# Reading a nanobody interface, change by change

The surface this nanobody covers is mostly helical, a mixture of aromatic and charged side chains. It belongs to a BlaI/MecI/CopY family transcriptional regulator from unclassified Lachnospiraceae.

Target sequence: MEHEKLFEGEYRFMQVIWENAPVNSGRLVELCDKAFGWKKSTTYTMIKKMTEKGYIENNNATISVLIGRDQAEKEATVDFVDKTFGGSFFDMFAAFYGGKKISEEEALELKKLIDEYKEK

Starting nanobody: QVQLVESGGGLVQAGGSLRLSCVVSGSIPIIYAAGWYRQAPGKQRELVAAIVGPSGTNYVDSVKGRFTISKDNAKKTVYLQMNSLKPEDTADYFCNLYVDSGGIRQVWGQGTQVTVSS

Computed backbone of the complex, before any changes:
Amino acid sequence: MEHEKLFEGEYRFMQVIWENAPVNSGRLVELCDKAFGWKKSTTYTMIKKMTEKGYIENNNATISVLIGRDQAEKEATVDFVDKTFGGSFFDMFAAFYGGKKISEEEALELKKLIDEYKEK
Amino acid sequence: QVQLVESGGGLVQAGGSLRLSCVVSGSIPIIYAAGWYRQAPGKQRELVAAIVGPSGTNYVDSVKGRFTISKDNAKKTVYLQMNSLKPEDTADYFCNLYVDSGGIRQVWGQGTQVTVSS
């Protein structure tokens, strides 16, 4: 299932929802005011936006999660690797190793990770 | 400002356990990737464990089965659970993170000392 990526502000908003859902939209307005200083209208605009993007559902002012934190984080991580390392998870892990050789066992685990995140 | 504080180090007997924490202060929404490194006196800093995304982990062979890296983006914290500690694990332990704080940034901590006695 593919859905539109979260921008930074949208991710911050979703963190509040993931921590509190299911949550009443009025309560969410209070939480976002405390966390970000958002006006009520801003919070409702974001509720509408995240609903349209398929991340949440708003039923009678009750907000519930459609896309969980782990899935959204996985997608954000793929985008980060794309932007920073040209889509290469190997290049990203090599940066952690500081140019050291990766053992045969480490290479196998990296291959499993890559298969889990993205197939080509 | 984004700052990084390691904690949980100390003196422990061989066979014991420690849990290291790396807490990111400041206003950040996500830790993309993190690594724990260690440096013993007179040696080069070496990677110990890395985590990418919610659960993609990798370990150097010498710590496999004994150490576990994890992270919690809600708490802005990266952990290293260290079990079955050996004197050879004695080192300064450092956390390195990729975070989004007005752009993607790599951040290092000051380190925490782990000493494993026989």

Nothing here is measured: structures and outcomes alike are computed predictions. Numbering runs sequentially along each chain rather than following an antibody scheme. Every change is made in the binder, on the best design so far, called the working design.

## 1. Positions 30, 50 and 54

Q: Ile30 touches the target's Tyr11 and Glu73, Ala50 its Phe96, and Pro54 its Asp70, Glu73 and Lys74. How would Ile30 to Val, Ala50 to Leu and Pro54 to Arg fare together?

A: Likely on par, so none is kept. Leu50 adds target Phe93 and Arg54 forms a salt bridge with Asp70, but positions 30 and 54 both lose Glu73. Gains and losses may cancel.

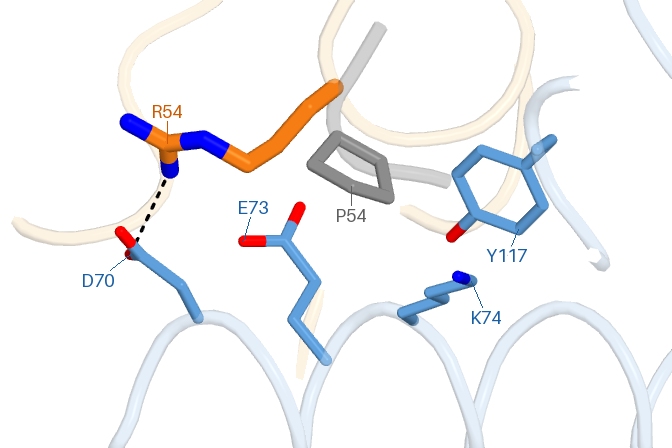
Pro54 to Arg near target Asp70, Glu73 and Lys74, with the old side chain gray, the new one orange and target residues blue. These views use one predicted model apiece and draw its polar contacts as dashes; the text counts only contacts that most of the models share.

## 2. Position 56

Q: Gly56, in CDR2, only grazes target Leu113. Does binding survive Gly56 to Ile?

A: Yes, predicted binding improves, and the change is kept. Isoleucine reaches target Phe89, Phe93, Ile114 and Tyr117, probably burying hydrophobic surface that glycine leaves uncovered.

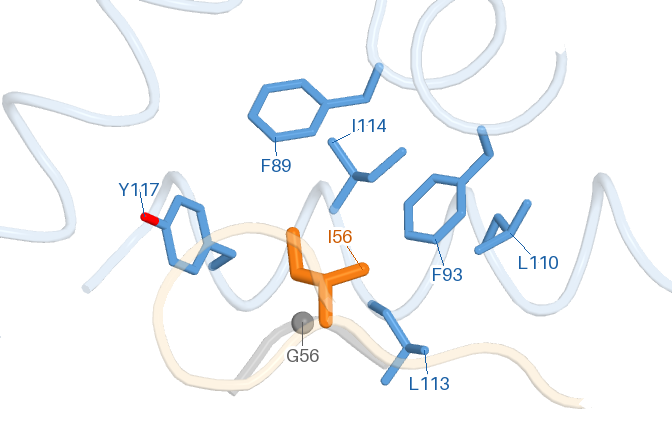
Gly56 to Ile with target Phe89, Phe93, Ile114 and Tyr117.

## 3. Position 32

Q: Tyr32, in CDR1, lies against target Ala76 and Phe80. Does Tyr32 to Trp damage binding?

A: It does; predicted binding suffers badly, and we keep tyrosine. No reliable complex emerges, so crowding by the larger ring is only a guess.

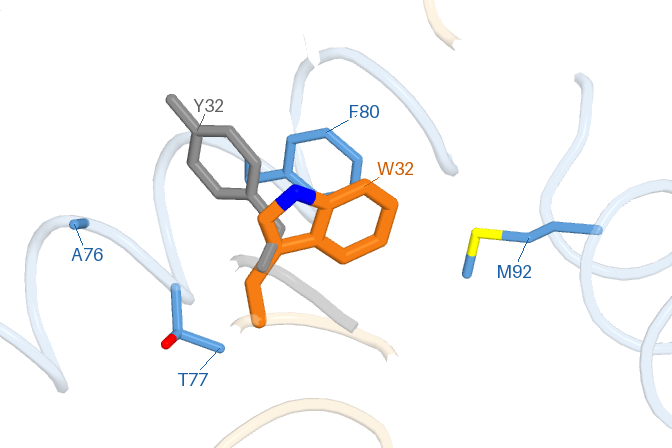
Tyr32 to Trp with target Ala76, Thr77 and Phe80.

## 4. Position 30

Q: Ile30 currently touches only target Tyr11. Is Ile30 to Tyr an upgrade?

A: No, a predicted sideways move, so isoleucine stays. The ring also reaches target Glu73 and Ala76, but more contact need not mean more benefit.

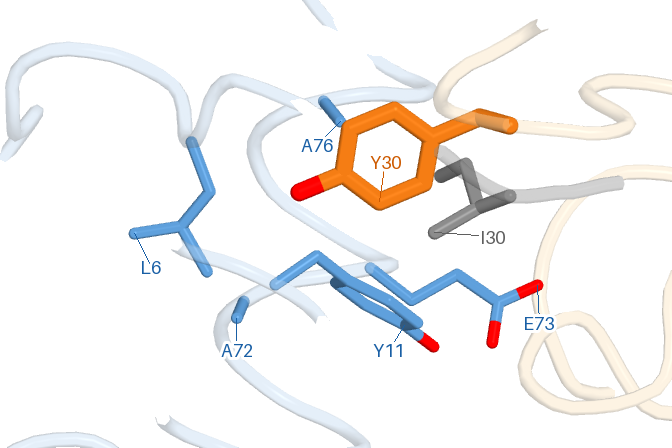
Ile30 to Tyr with target Tyr11, Glu73 and Ala76.

## 5. Position 56

Q: Ile56 meets target Phe89, Phe93, Ile114 and Tyr117. How would you characterise Ile56 to Leu?

A: Essentially unchanged predicted binding; isoleucine remains. Leucine trades target Phe89 for Leu113, suggesting that the exact branching matters little.

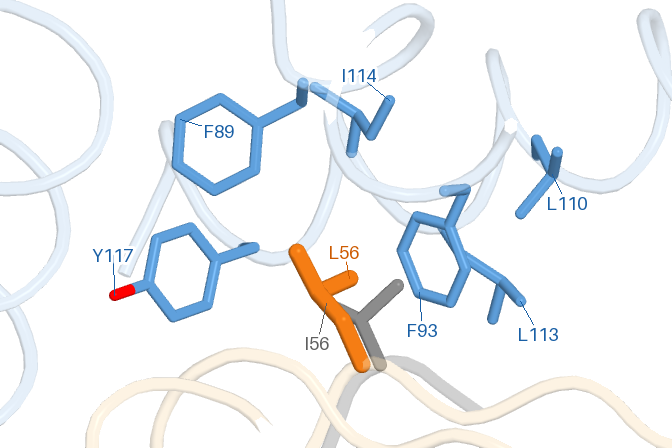
Ile56 to Leu with target Phe89, Phe93 and Leu113.

## 6. Position 33

Q: Ala33, in CDR1, rests against target Met92 and Phe96. Is Ala33 to Phe a help, a hindrance or neither?

A: A large predicted hindrance, and it is dropped. The model cannot place the binder with confidence. A site where a methyl already touches the target may lack room for a ring.

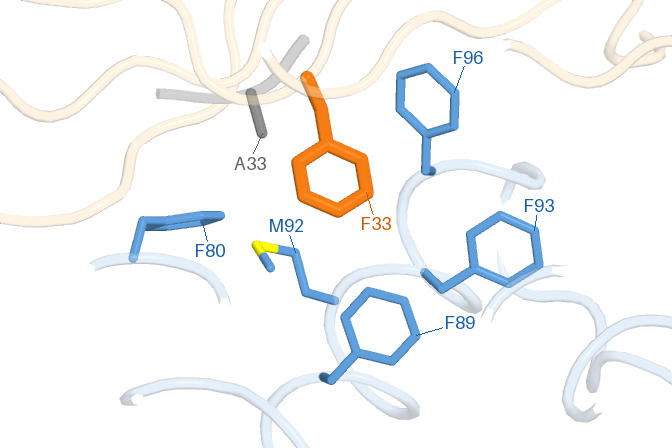
Ala33 to Phe with target Phe80, Met92 and Phe96.

## 7. Position 29

Q: Pro29, in CDR1, contacts target Glu8. How would the binder fare with Pro29 to Thr?

A: Likely better, and this becomes the working design. Threonine keeps Glu8 and adds target Tyr11, while binder Ile30 regains Glu73. Removing proline's backbone constraint may let the loop settle.

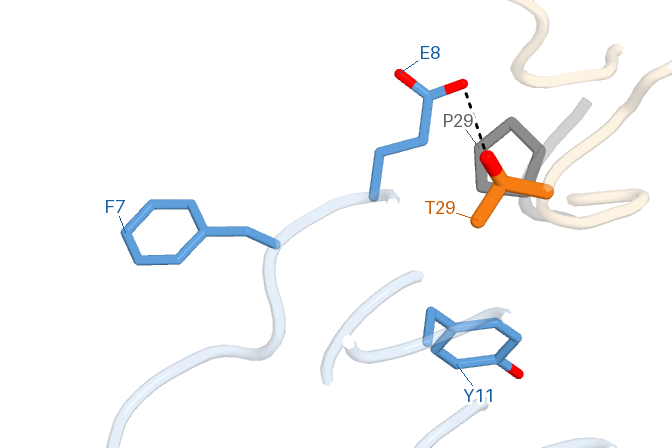
Pro29 to Thr with target Glu8 and Tyr11.

## 8. Position 52

Q: Val52, in CDR2, touches target Phe89, Met92 and Phe93. Does binding survive Val52 to Phe intact?

A: No, predicted binding weakens, so valine stays. The ring gains target Phe96 but loses Phe89, while binder Ala50 loses Phe96 and Ile56 loses Phe89. In these surroundings it seems to displace its neighbours.

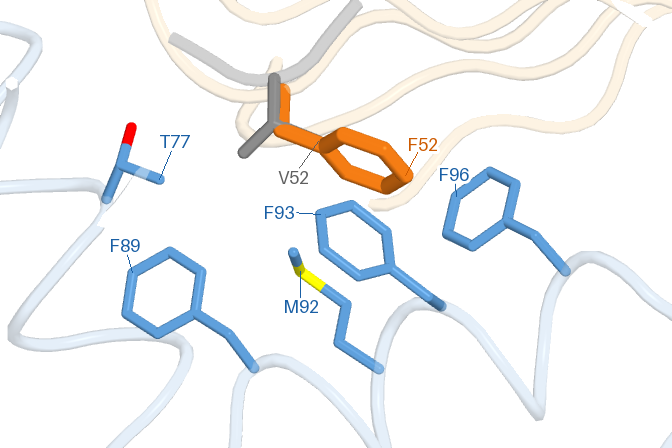
Val52 to Phe with target Phe89, Met92, Phe93 and Phe96.

## 9. Position 35

Q: Gly35 makes scant contact with target Phe96. Does Gly35 to Met damage binding?

A: It doesn't; predicted binding improves, and methionine is carried forward. Its flexible chain lies against Phe96, plausibly filling a gap. Binder Ala33 shifts from Phe96 to Phe80, and Ile104 gains target Lys83.

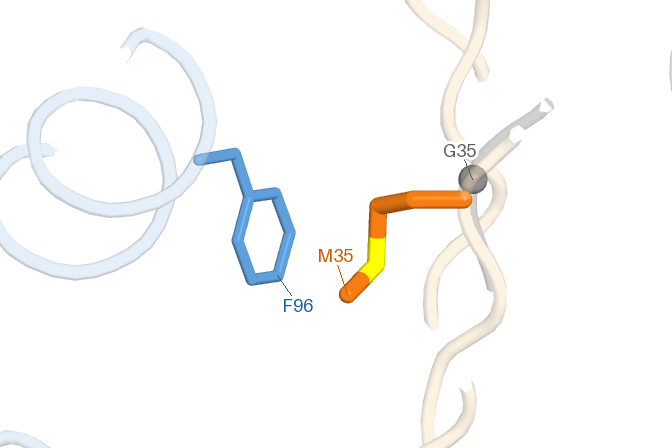
Gly35 to Met with target Phe96.

## 10. Position 53

Q: Gly53, in CDR2, skims target Glu73, Thr77 and Tyr117. Is Gly53 to Leu an upgrade?

A: No, a steep predicted downgrade; glycine stays. Leucine contacts Thr77 and Tyr117, but binder Pro54 loses target Asp70 and Glu73, and Ile30 loses Tyr11. The added bulk probably levers the loops away.

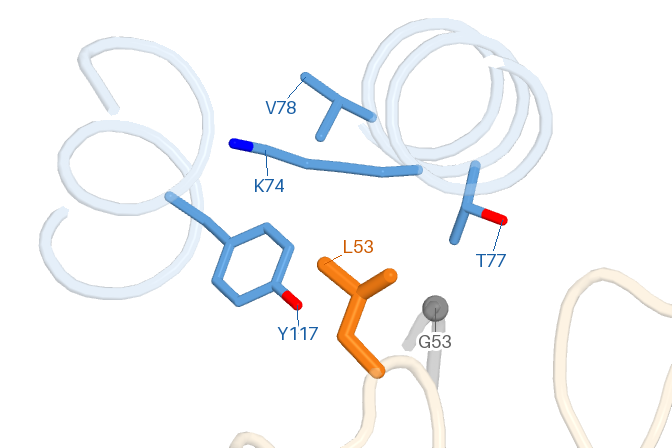
Gly53 to Leu with target Lys74, Thr77 and Tyr117, the old binder laid onto the new pose.

## 11. Position 30

Q: Ile30 now touches target Tyr11 and Glu73. What outcome do you expect from Ile30 to Leu?

A: Much the same predicted binding, so we retain isoleucine. Leucine holds both contacts. As with tyrosine, this position appears tolerant.

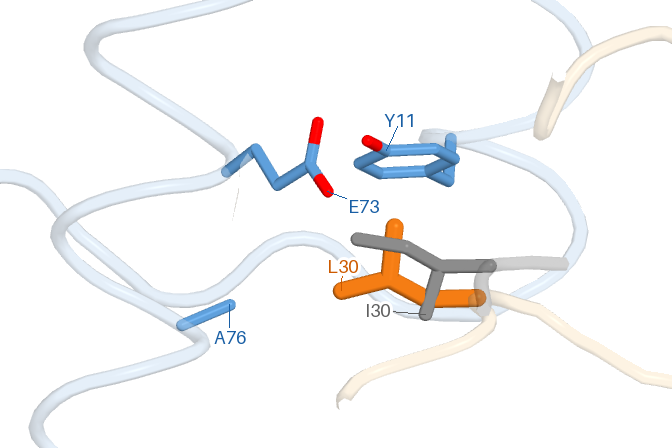
Ile30 to Leu with target Tyr11 and Glu73.

## 12. Position 58

Q: Asn58 touches target Phe93 and Leu110 and hydrogen-bonds to Tyr97. What is your verdict on Asn58 to Asp: help, hindrance or neither?

A: Neither, by prediction, and asparagine remains. Aspartate keeps Phe93 and the hydrogen bond, but loses Leu110 and brings negative charge near target Glu106. The contacts alone don't explain why this costs so little.

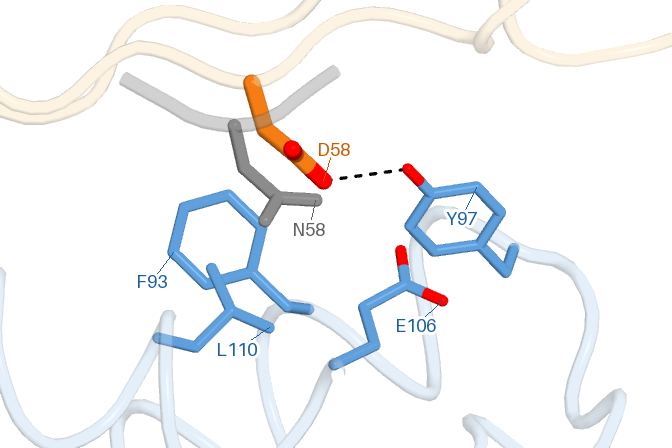
Asn58 to Asp with target Phe93, Tyr97, Glu106 and Leu110.

## 13. Position 52

Q: With Met35 in place, Val52 contacts target Met92, Phe93 and Phe96. How would Val52 to Phe fare now?

A: Likely far worse, and valine stays again. The predicted arrangement is too uncertain to read. Perhaps these surroundings leave the ring even less room.

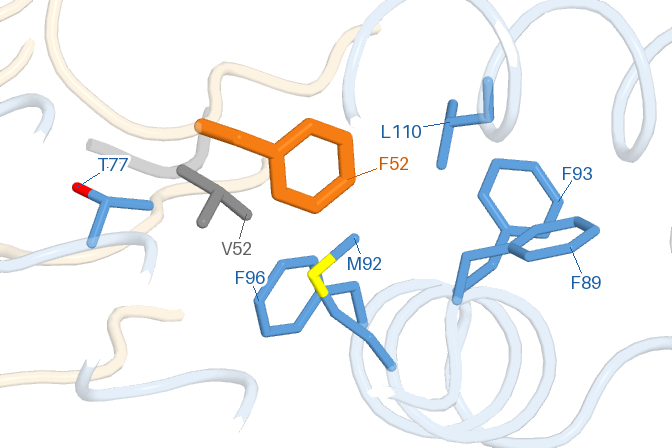
Val52 to Phe with target Met92, Phe93 and Phe96.

## 14. Position 98

Q: Tyr98, in CDR3, meets target Phe80, Phe85 and Phe96. Does binding survive Tyr98 to Leu?

A: No, predicted binding weakens sharply, so tyrosine stays. No trustworthy pose results. Leucine presumably cannot replace a broad ring set among aromatic partners.

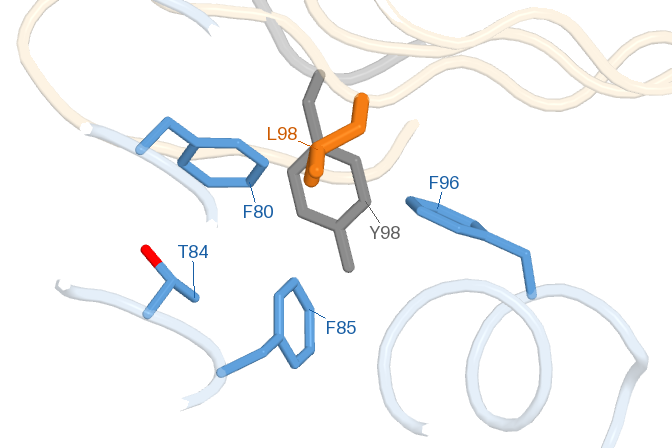
Tyr98 to Leu with target Phe80, Phe85 and Phe96.

## 15. Positions 27, 52 and 58

Q: Ser27 brushes target Glu8, Val52 touches Met92, Phe93 and Phe96, and Asn58 meets Phe93, Tyr97 and Leu110. Do Ser27 to Asp, Val52 to Phe and Asn58 to Ile together damage binding?

A: They don't; predicted binding improves, and all three are kept. Asp27 forms a salt bridge with target Arg12, despite nearby Glu8. Phe52 now nestles among target Thr77, Phe80, Val81, Phe89, Met92, Phe93 and Tyr117. Ile58 keeps Phe93 and Leu110 but gives up the Tyr97 hydrogen bond.

Since Phe52 alone does harm, its companions may permit a different seating. No single change can claim the credit.

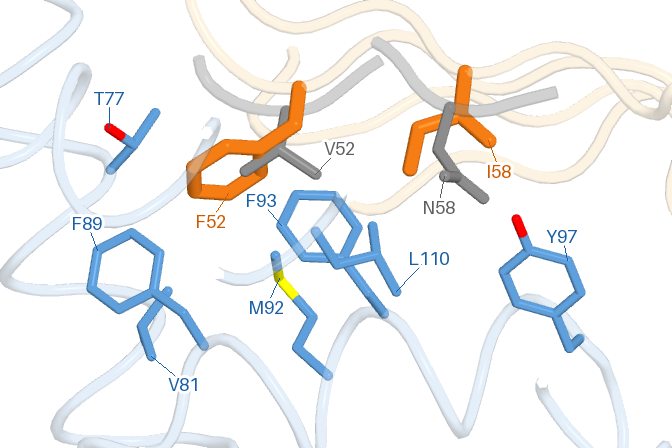
Val52 to Phe and Asn58 to Ile with target Thr77, Val81, Phe89, Phe93 and Leu110.

## 16. Positions 31, 52 and 54

Q: Ile31 grazes target Glu73, Phe52 fills its hydrophobic hollow, and Pro54 touches Asp70, Glu73, Lys74 and Tyr117. Is combining Ile31 to Arg, Phe52 to Gly and Pro54 to Gly an upgrade?

A: No, a severe predicted downgrade, and none is kept. The binder finds no dependable placement. Emptying the hollow and loosening CDR2 are plausible causes, but we cannot apportion blame.

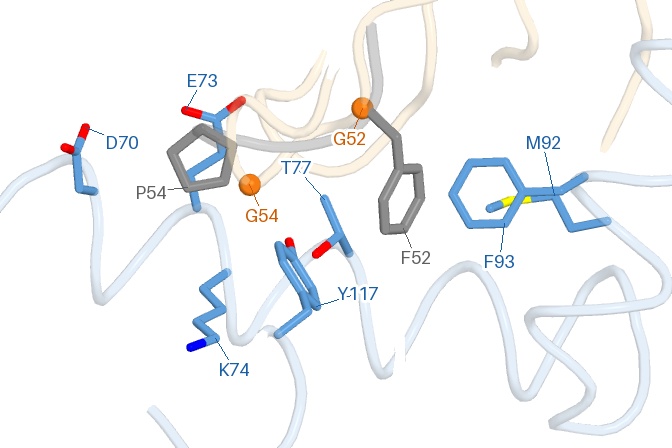
Phe52 to Gly and Pro54 to Gly near target Glu73, Met92 and Phe93, the variant laid onto the earlier design's pose.

## 17. Position 104

Q: Ile104, in CDR3, touches target Phe80 and Lys83. How would you characterise Ile104 to Thr?

A: Predicted binding holds about level; isoleucine stays. Threonine keeps Phe80 and loses Lys83, a contact that apparently matters little.

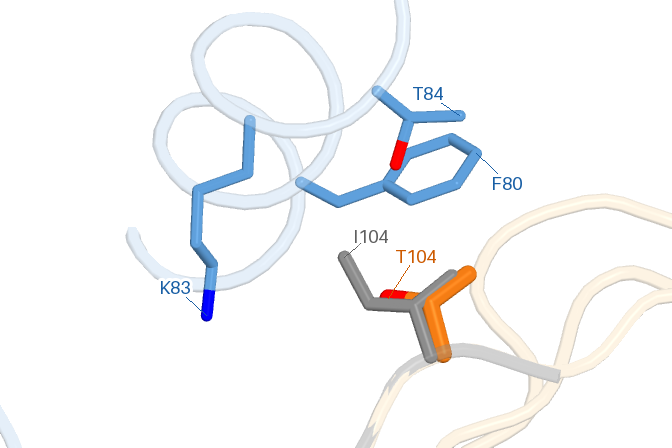
Ile104 to Thr with target Phe80 and Lys83.

## 18. Position 56

Q: Ile56 now lies against target Phe93, Leu113 and Tyr117. Does Ile56 to Ser help, hinder or neither?

A: Neither, in the prediction, so the working design stands. Serine hardly reaches Leu113 and Tyr117, while binder Ile58 gains target Phe96 and Tyr97. With Phe52 and Ile58 covering this patch, bulk at 56 may matter less than before.

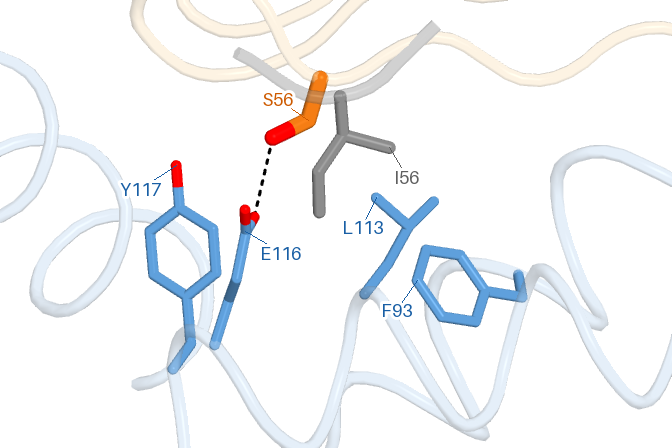
Ile56 to Ser with target Phe93, Leu113 and Tyr117.

## What this target wants

The best design comes from variant 15 and carries Asp27, Thr29, Met35, Phe52, Ile56 and Ile58. It is predicted to bind far better than the start, with a confidently modelled interface.

Final nanobody: QVQLVESGGGLVQAGGSLRLSCVVSGDITIIYAAMWYRQAPGKQRELVAAIFGPSITIYVDSVKGRFTISKDNAKKTVYLQMNSLKPEDTADYFCNLYVDSGGIRQVWGQGTQVTVSS

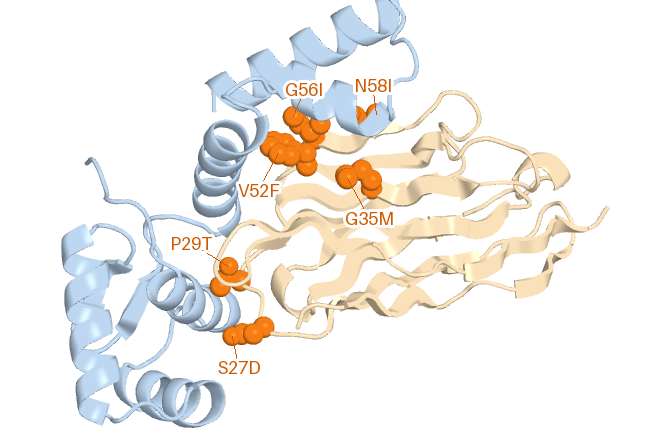
The whole final complex, with the target pale blue, the binder pale orange and side chains that differ from the start as orange spheres.

The predictions favor hydrophobic coverage of the target's Phe80, Phe89, Met92, Phe93 and Phe96. On the binder, that means tyrosines at 32 and 98, methionine at 35, and phenylalanine at 52 when accompanied by Asp27 and Ile58. Isoleucine or leucine suits 56, although serine suffices in the final setting. At the polar rim, they favor Thr29 by target Glu8 and Gln15, with Asp27 facing Arg12. Binder positions 30 and 104 look forgiving.

They disfavor enlarging the binder's Tyr32, Ala33 or Gly53, swapping the ring at 98 for leucine, installing Phe52 alone, or combining glycines at 52 and 54 with Arg31. Added bulk seems to pay only where the neighbouring residues can accommodate it.